Biochemist: The target is a DUF1876 family protein from Nocardioidaceae, with the sequence MSVTSVNSRHARLDVQLDGIRISRSPSDAARRDTEPVELVAWDDVTGASVERTAKGRAVVRIGVRGVQAPADHRDDRYAVKAGSDQTDDADVVAALVNDEVATRNRWRDLAGRDPSSADDVPAGI

The starting minibinder is MKRLTEREAREIFATYGLFSGILYAKEEGYDLASPEQFELFERLAAESPNPEVIVRFYKKTFGIN

Folding the sequences together gives this model.
């Protein structure tokens, strides 16, 4: 199977057929006030981005419809830090998400709507 | 191993996004490795933000060099 996931000791993000699955240790889930396993359906995904920490680790952040992302990725229930050996994998995962979202919007909305929003959730949301 | 006609492949990628369409075909046991199906996918991928990444994923998934 090609690379479709990133993980750290406390969290994992899987890109799969029905959406994006985020799994966290109980302590990490409690800290972020979220369920230990959450599935974000593709129709709710608006995009993905990769942010670098001061130490150079990649953090994949998932944009979710109707959800304003916090400034700090450590407070974001849709952010997963990749392992130190997964910096390139994080970029691949984010690209797969962005390609999926872009092509879902184009094909499924052709008859009635063409969402032309920015690649990620706009900063003004 | 299941095979898809070009028409069926077009319908999959018209129904799903590029990533989920690849996974759907793989999970259903279809083989999209033919040159005609790959060339079609390349045309669809050219409109996506990261065509090289999604094309590489397609190749890996269906065993194309």
């Amino acid at each position: 199977m090609s690379v479709t996931s990133v993980n750290s000791r406390h969290a994992r993000l899987d890109v799969q057929l029905d959406g994006i699955r985020i799994s966290r240790s109980p302590s990490d889930a409690a800290r972020r006030d979220t369920e230990p396993v959450e599935l974000v359906a593709w129709d709710d995904v608006t995009g993905a981005s990769v942010e670098r920490t001061a130490k150079g680790r990649a953090v994949v952040r998932i944009g979710v419809r109707g959800v304003q992302a916090p400034a700090d990725h450590r407070d974001d229930r849709y952010a997963v830090k990749a392992g130190s050996d997964q910096t390139d994998d994080a970029d691949v995962v984010a690209a797969l998400v962005n390609d999926e979202v872009a092509t879902r919007n184009r094909w499924r909305d052709l008859a009635g709507r063409d969402p032309s929003s920015a690649d990620d959730v706009p900063a003004g949301i | 191993m299941k095979r898809l006609t070009e028409r069926e492949a077009r319908e999959i990628f018209a129904t799903y996004g590029l990533f989920s369409g690849i996974l759907y075909a793989k999970e259903e046991g279809y083989d999209l490795a033919s040159p005609e199906q790959f060339e079609l996918f390349e045309r669809l991928a050219a409109e996506s933000p990261n065509p090289e990444v999604i094309v590489r994923f397609y190749k890996k998934t269906f065993g194309i060099n």

Structural biologist: All the structures and binding effects here are computed predictions, not measurements.

Biochemist: What happens with G17Q/K60R?

Structural biologist: The binder's Gly17, in a loop, hydrogen-bonds through its backbone to target Glu100, and its Lys60, in helix 4, rests against target Ser2. The pair is predicted to be strongly deleterious. No reliable complex emerges. The loop may need glycine's small size or flexibility, but the two mutations aren't separated.

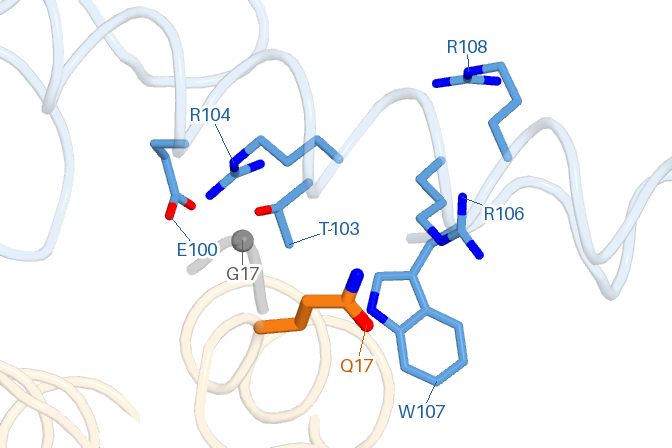
G17Q, with the old residue in gray, the new one in orange, and target residues including Glu100, Thr103 and Arg104 in blue. Dashes in these pictures mark polar contacts in a single prediction; a bond that most other predictions lack is treated as absent in the text.

Biochemist: And F13P/F19W?

Structural biologist: Binder Phe13, in helix 1, only grazes target Trp107, while Phe19, in helix 2, nestles among the target's Thr4, Val15, Gln16, Trp42, Leu96 and Glu100. Predicted binding is greatly reduced, and the binder's placement becomes uncertain. Proline could break the helix, and tryptophan could overfill the pocket.

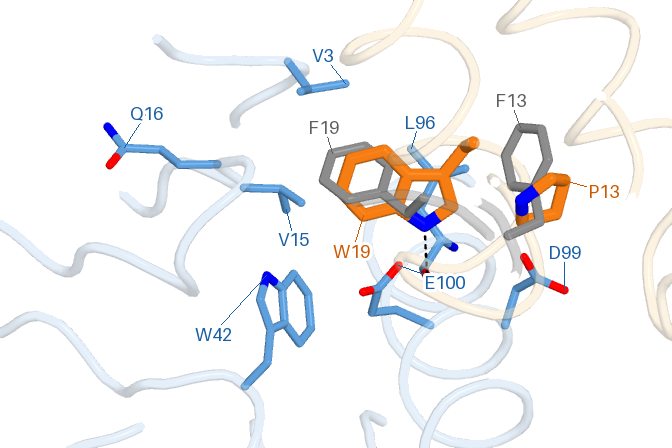
F13P/F19W, shown with target residues including Val15, Trp42 and Leu96.

Biochemist: What does R3K do?

Structural biologist: Arg3 lies in the binder's opening loop and has no lasting contact with the target. The mutation is predicted to be beneficial, so this candidate becomes the running best. Lys3 makes no lasting contact either. Binder Ser20 gains a hydrogen bond to target Arg104, but the contacts don't explain how.

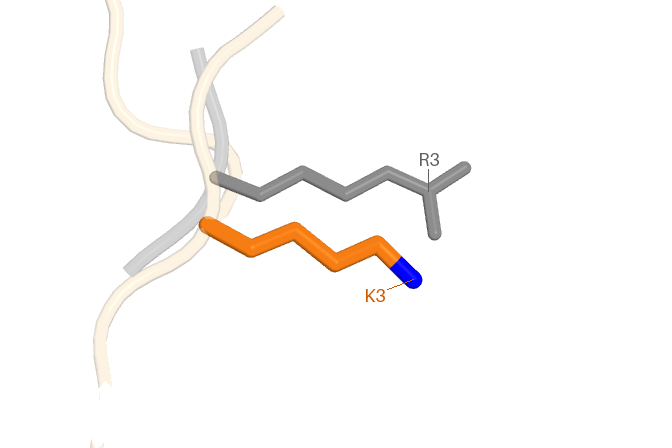
R3K, with the old binder laid onto the new pose and no target residue close enough to draw.

Biochemist: Building on that, what about E47D/I54F?

Structural biologist: The binder's Glu47, in helix 3, brushes target Arg106, and its Ile54, in helix 4, lies against target Asp99. This candidate is predicted to bind much more weakly. Its pose is unresolved, so I can only suggest that the ring crowds the interface or that aspartate has too little reach.

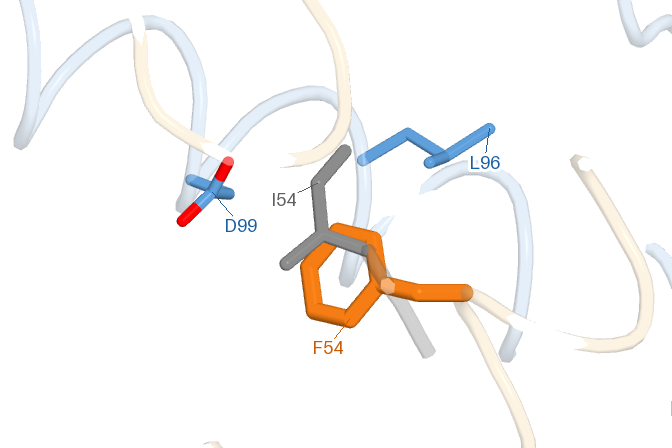
I54F, with target Leu96 and Asp99.

Biochemist: How does L18D/E47W fare?

Structural biologist: Besides Glu47, this changes binder Leu18 in helix 2, which leans on target Thr103 and makes backbone hydrogen bonds to it and Glu100. The pair is predicted to diminish binding sharply. Asp18 keeps those bonds and forms a salt bridge with target Arg106, while Trp47 meets target Val121 and Pro122. However, Asp18 also sits near target Asp99, and repulsion between the two acids may outweigh the gains.

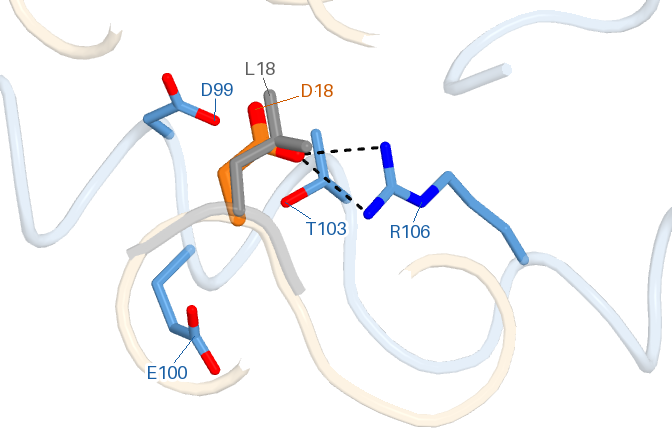
L18D, with target Asp99, Glu100, Thr103 and Arg106.

Biochemist: What about S48D/V53E?

Structural biologist: The binder's loop residue Ser48 touches target Asp99, and its Val53, in helix 4, covers target Ala95 and Leu96. Predicted binding is severely reduced, with no dependable pose. Either mutation could be responsible, since one would put an acid beside an acid and the other a charge on a nonpolar patch.

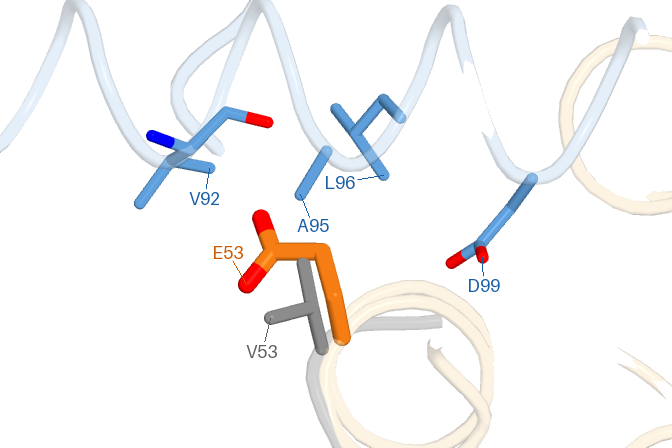
V53E laid onto the earlier design's pose, with target Val92, Ala95, Leu96 and Asp99.

Biochemist: And A14R?

Structural biologist: Binder Ala14, in helix 1, sits against target Trp107 and shares a backbone hydrogen bond with target Asn105. Arginine is predicted to be highly deleterious. It only skims Trp107, and the bond from binder Ser20 to target Arg104 disappears. A long, charged side chain probably fits poorly at this spot on the ring.

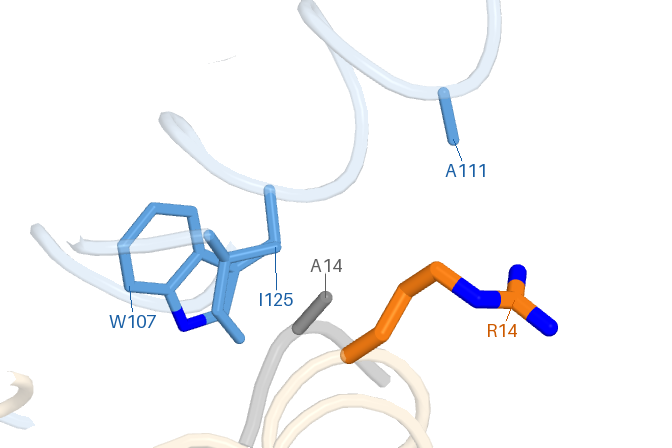
A14R, with target Trp107, Ala111 and Ile125.

Biochemist: What comes of L23A/E47N?

Structural biologist: The binder's Leu23, in helix 2, contacts target Gln16 and Leu17, while its Glu47 lightly touches target Arg106. The candidate is predicted to bind far more weakly and cannot be placed reliably. Lost nonpolar packing, the missing negative charge, or both could account for that.

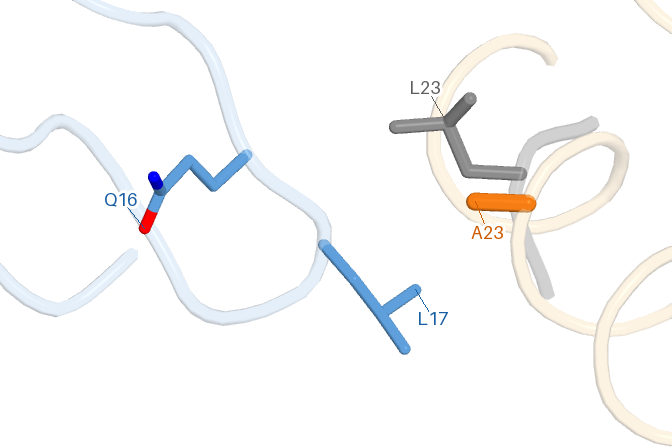
L23A, with target Gln16 and Leu17.

Biochemist: How about S20A/V53E?

Structural biologist: Binder Ser20, in helix 2, hydrogen-bonds to target Glu100 and Arg104, and binder Val53 rests on target Ala95 and Leu96. These mutations are predicted to diminish binding greatly, leaving no trustworthy pose. Both candidates containing V53E behave this way, which suggests a cost for burying that charge.

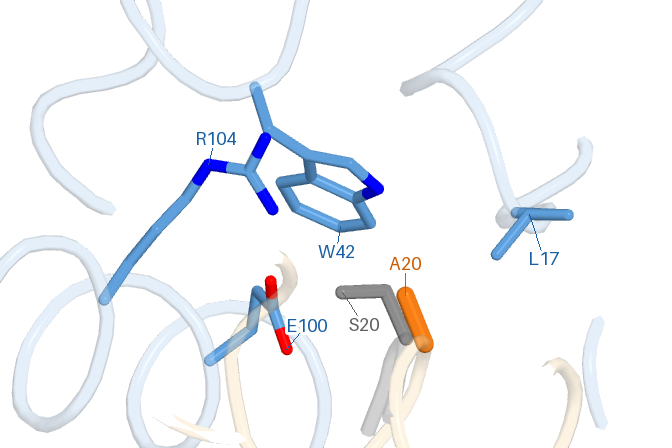
S20A laid onto the earlier design's pose, with target Leu17, Trp42, Glu100 and Arg104.

Biochemist: What happens with R10L/K60E?

Structural biologist: The binder's Arg10, in helix 1, has no consistent target contact, and its Lys60 touches target Ser2. Predicted binding is improved, and both mutations join R3K in the running best. Leu10 has no consistent contact either, but Glu60 hydrogen-bonds to Ser2. A carboxylate is a good acceptor for serine, so that bond may contribute, though neither mutation is tested alone.

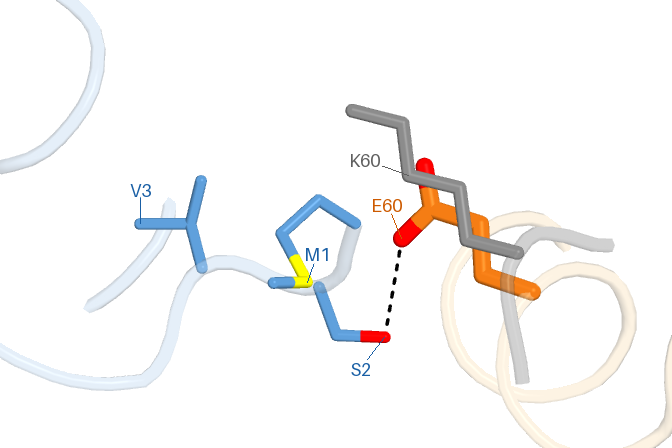
K60E, with target Met1, Ser2 and Val3.

Biochemist: From there, what does G17Q/I54N do?

Structural biologist: Binder Gly17 still bonds through its backbone to target Glu100, and binder Ile54 adjoins target Asp99. The combination is predicted to be strongly deleterious, and no clear binding arrangement remains. That echoes the earlier G17Q candidate, although a polar asparagine could also disturb the packing of helix 4.

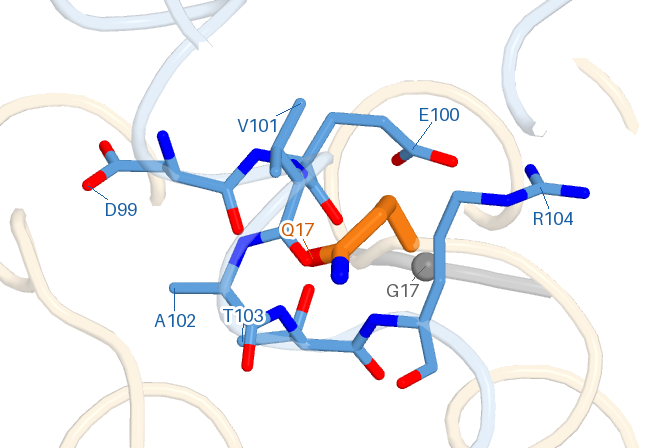
G17Q laid onto the earlier design's pose, with target residues Asp99 through Arg104.

Biochemist: And L10K/E47A?

Structural biologist: Binder Leu10 lacks a steady partner, whereas Glu47 forms a salt bridge with target Arg106 in the running best. This candidate is predicted to bind more weakly. Lys10 pairs with target Asp119 and touches Pro122, but Ala47 hardly reaches Arg106. The binder's Pro49 and Ile54 also lose contact with target Asn98 and Asp99, respectively. The new salt bridge apparently doesn't make up for these losses.

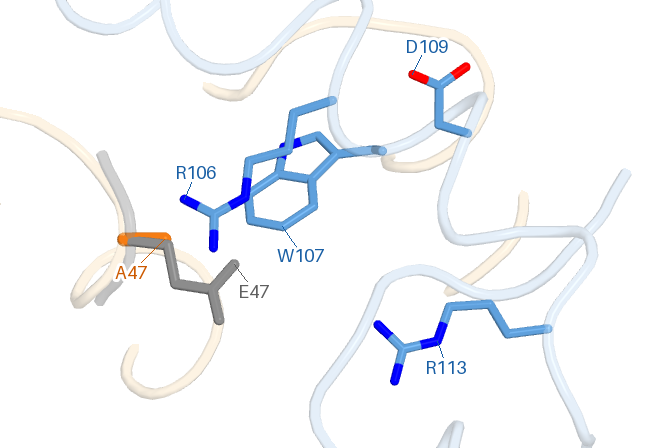
E47A, with target Arg106, Trp107, Asp109 and Arg113.

Biochemist: What about G17K/R43Y?

Structural biologist: This replaces binder Gly17, with its backbone bond to target Glu100, and binder Arg43, in helix 3, which has no regular target contact. Predicted binding is greatly reduced, and the pose is uncertain. All three candidates replacing Gly17 share this outcome, which points to a need for glycine, although each carries a second mutation.

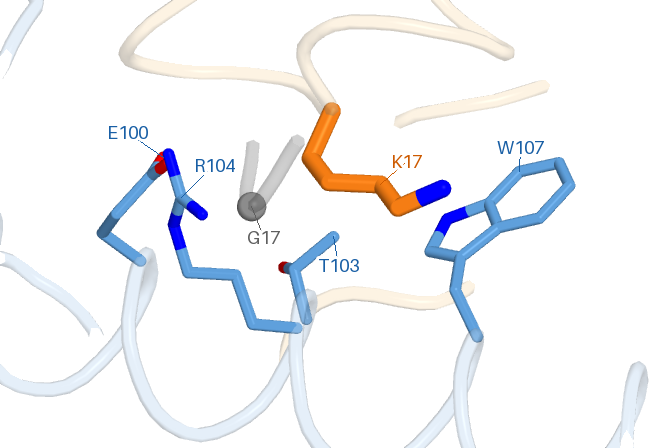
G17K, with target Glu100, Thr103, Arg104 and Trp107.

Biochemist: How does L10Y/F57W compare?

Structural biologist: The binder's Leu10 makes no stable contact, while its Phe57, in helix 4, lies across target Ser2, Thr4 and Leu96. The pair is predicted to diminish binding substantially. Tyr10 reaches target Trp107, but binder Ala14 loses its packing there. Trp57 keeps Thr4 and Leu96 but loses Ser2, and binder Val53 shifts from target Leu96 to Val92. The larger rings may displace neighbors that already fit well.

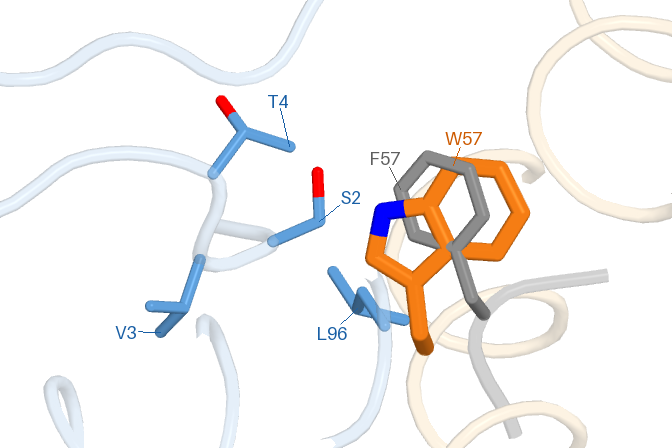
F57W, with target Ser2, Val3, Thr4 and Leu96.

Biochemist: What is the effect of T15L/N50V?

Structural biologist: Binder Thr15, in helix 1, grazes target Trp107. The binder's loop residue Asn50 touches target Ala95 and hydrogen-bonds to Asp99 through both backbone and side chain. The candidate is predicted to bind much more weakly, with no convincing pose. Valine cannot supply the side-chain bond, a plausible cause, though T15L may contribute.

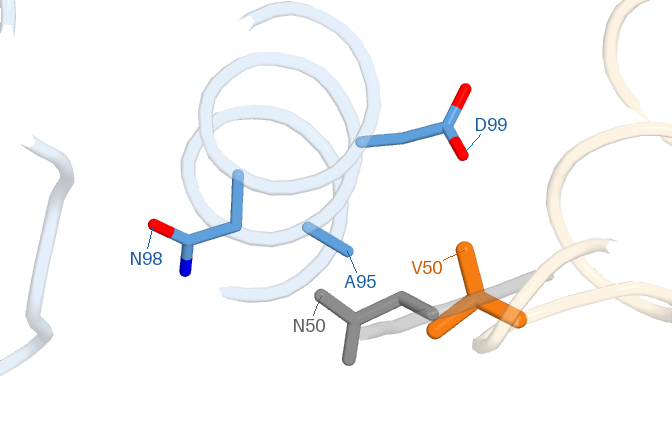
N50V, with target Ala95, Asn98 and Asp99.

Biochemist: And R7I/A14G?

Structural biologist: In the binder's helix 1, Arg7 has no persistent target contact, while Ala14 rests on target Trp107 and makes a backbone hydrogen bond to it. The pair is predicted to be highly deleterious. Ile7 gains no contact, Gly14 scarcely meets Trp107, and binder Leu18 loses its backbone bond to target Thr103. Glycine probably sacrifices packing and may loosen the helix.

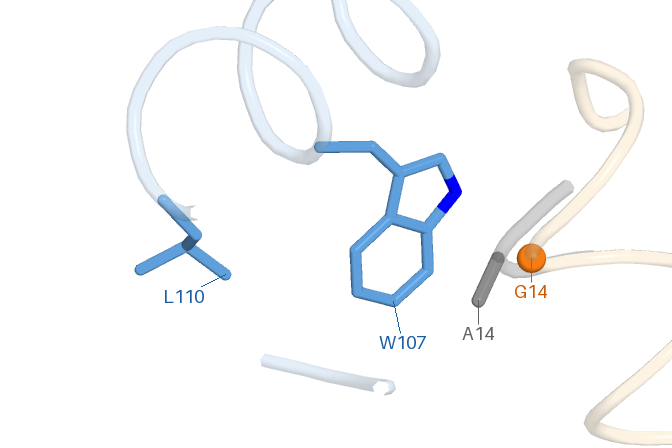
A14G, with target Trp107 and Leu110.

Biochemist: What about A14V/S20A?

Structural biologist: Binder Ala14 has those same contacts with Trp107, and binder Ser20 touches target Leu17 and bonds to Glu100 through backbone and side chain. These mutations are predicted to boost binding, and both enter the running best.

Val14 contacts target Trp107, Leu110 and Pro122, while Ala20 keeps only the backbone bond. The binder's Leu10 and Leu40 now reach target Ile125, and its Leu18 reaches Trp107, though its Tyr16 loses target Leu17. Valine plausibly fills a nonpolar space that glycine leaves empty and arginine suits poorly, but its effect can't be separated from that of S20A.

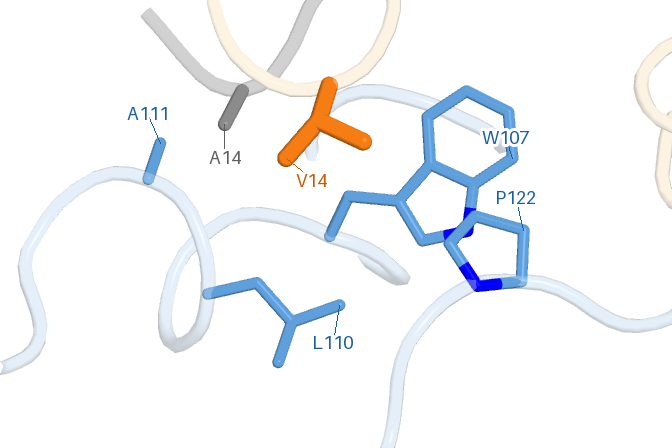
A14V, with target Trp107, Leu110, Ala111 and Pro122.

Biochemist: On that background, what does L23Q do?

Structural biologist: Binder Leu23 lies against target Gln16 and Leu17. The mutation is predicted to be roughly neutral, so the running best keeps leucine. Gln23 retains only Leu17. Binder Glu47 loses target Pro122, and binder Glu60 loses target Met1 and its bond to Ser2, which suggests these contacts are individually dispensable.

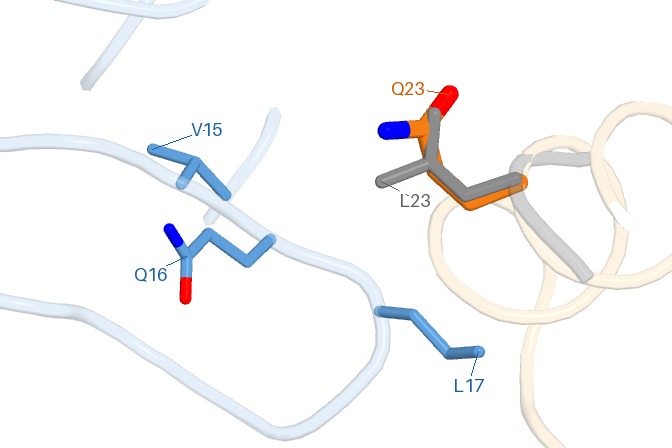
L23Q, with target Val15, Gln16 and Leu17.

Biochemist: How does L44F fare?

Structural biologist: Binder Leu44, in helix 3, fits against target Trp107 and Pro122. Predicted binding is reduced. Phe44 only brushes Trp107, and the binder's Val14, Glu47 and Pro49 lose contact with target Leu110, Pro122 and Asn98, respectively. The rigid ring probably has the wrong shape for this nonpolar cluster.

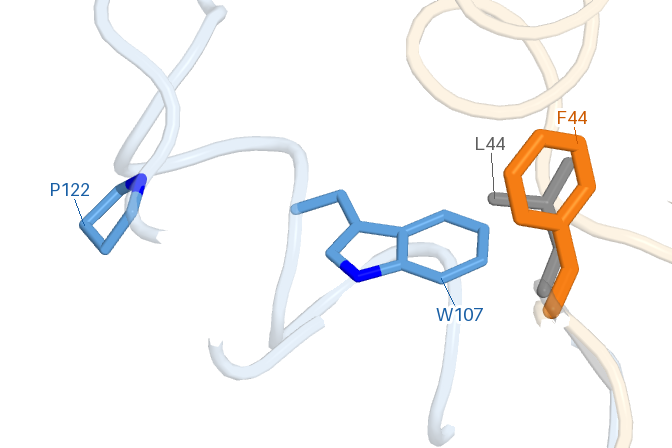
L44F, with target Trp107 and Pro122.

Biochemist: Which candidate is best overall?

Structural biologist: The one carrying R3K/R10L/A14V/S20A/K60E, which has a confidently modelled interface and is predicted to bind far more tightly than the starting design. Its sequence is MKKLTEREALEIFVTYGLFAGILYAKEEGYDLASPEQFELFERLAAESPNPEVIVRFYKETFGIN

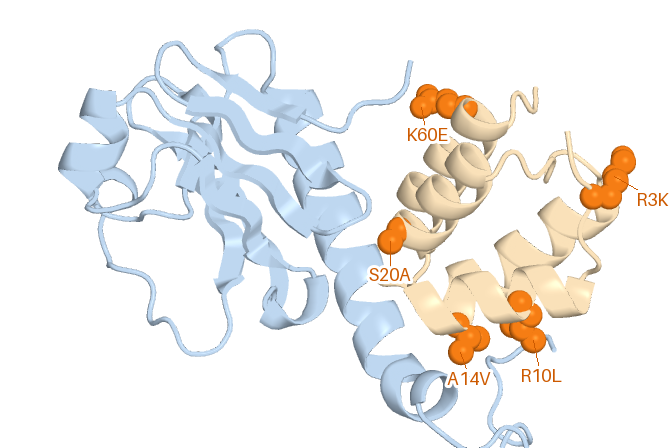
The whole final complex, with the target in pale blue, the binder in pale orange, and side chains that differ from the start as orange spheres.

Biochemist: So what does this target want from a binder?

Structural biologist: The predictions favor nonpolar side chains of closely matched size on two patches. Around the target's Trp107, Leu110, Pro122 and Ile125, the binder uses a compact Val14 and leucines at 10, 18, 40 and 44. Around the target's Thr4, Trp42, Ala95 and Leu96, it uses Phe19, Val53 and Phe57, with Ile54 alongside.

They also favor keeping the polar anchors. The backbone of binder residues 18 to 20 bonds to target Glu100, just after Gly17, and binder Asn50 bonds to target Asp99. Glutamates at binder positions 47 and 60 meet target Arg106 and Ser2. Position 20 can do without a hydroxyl, at least alongside Val14, and position 23 tolerates glutamine.

The clearest things to avoid in the binder are arginine at 14 and phenylalanine at 44. Paired mutations also argue, less directly, against replacing Gly17, putting proline or glycine into helix 1, placing acids at 18, 48 or 53, and enlarging Phe19, Ile54 or Phe57.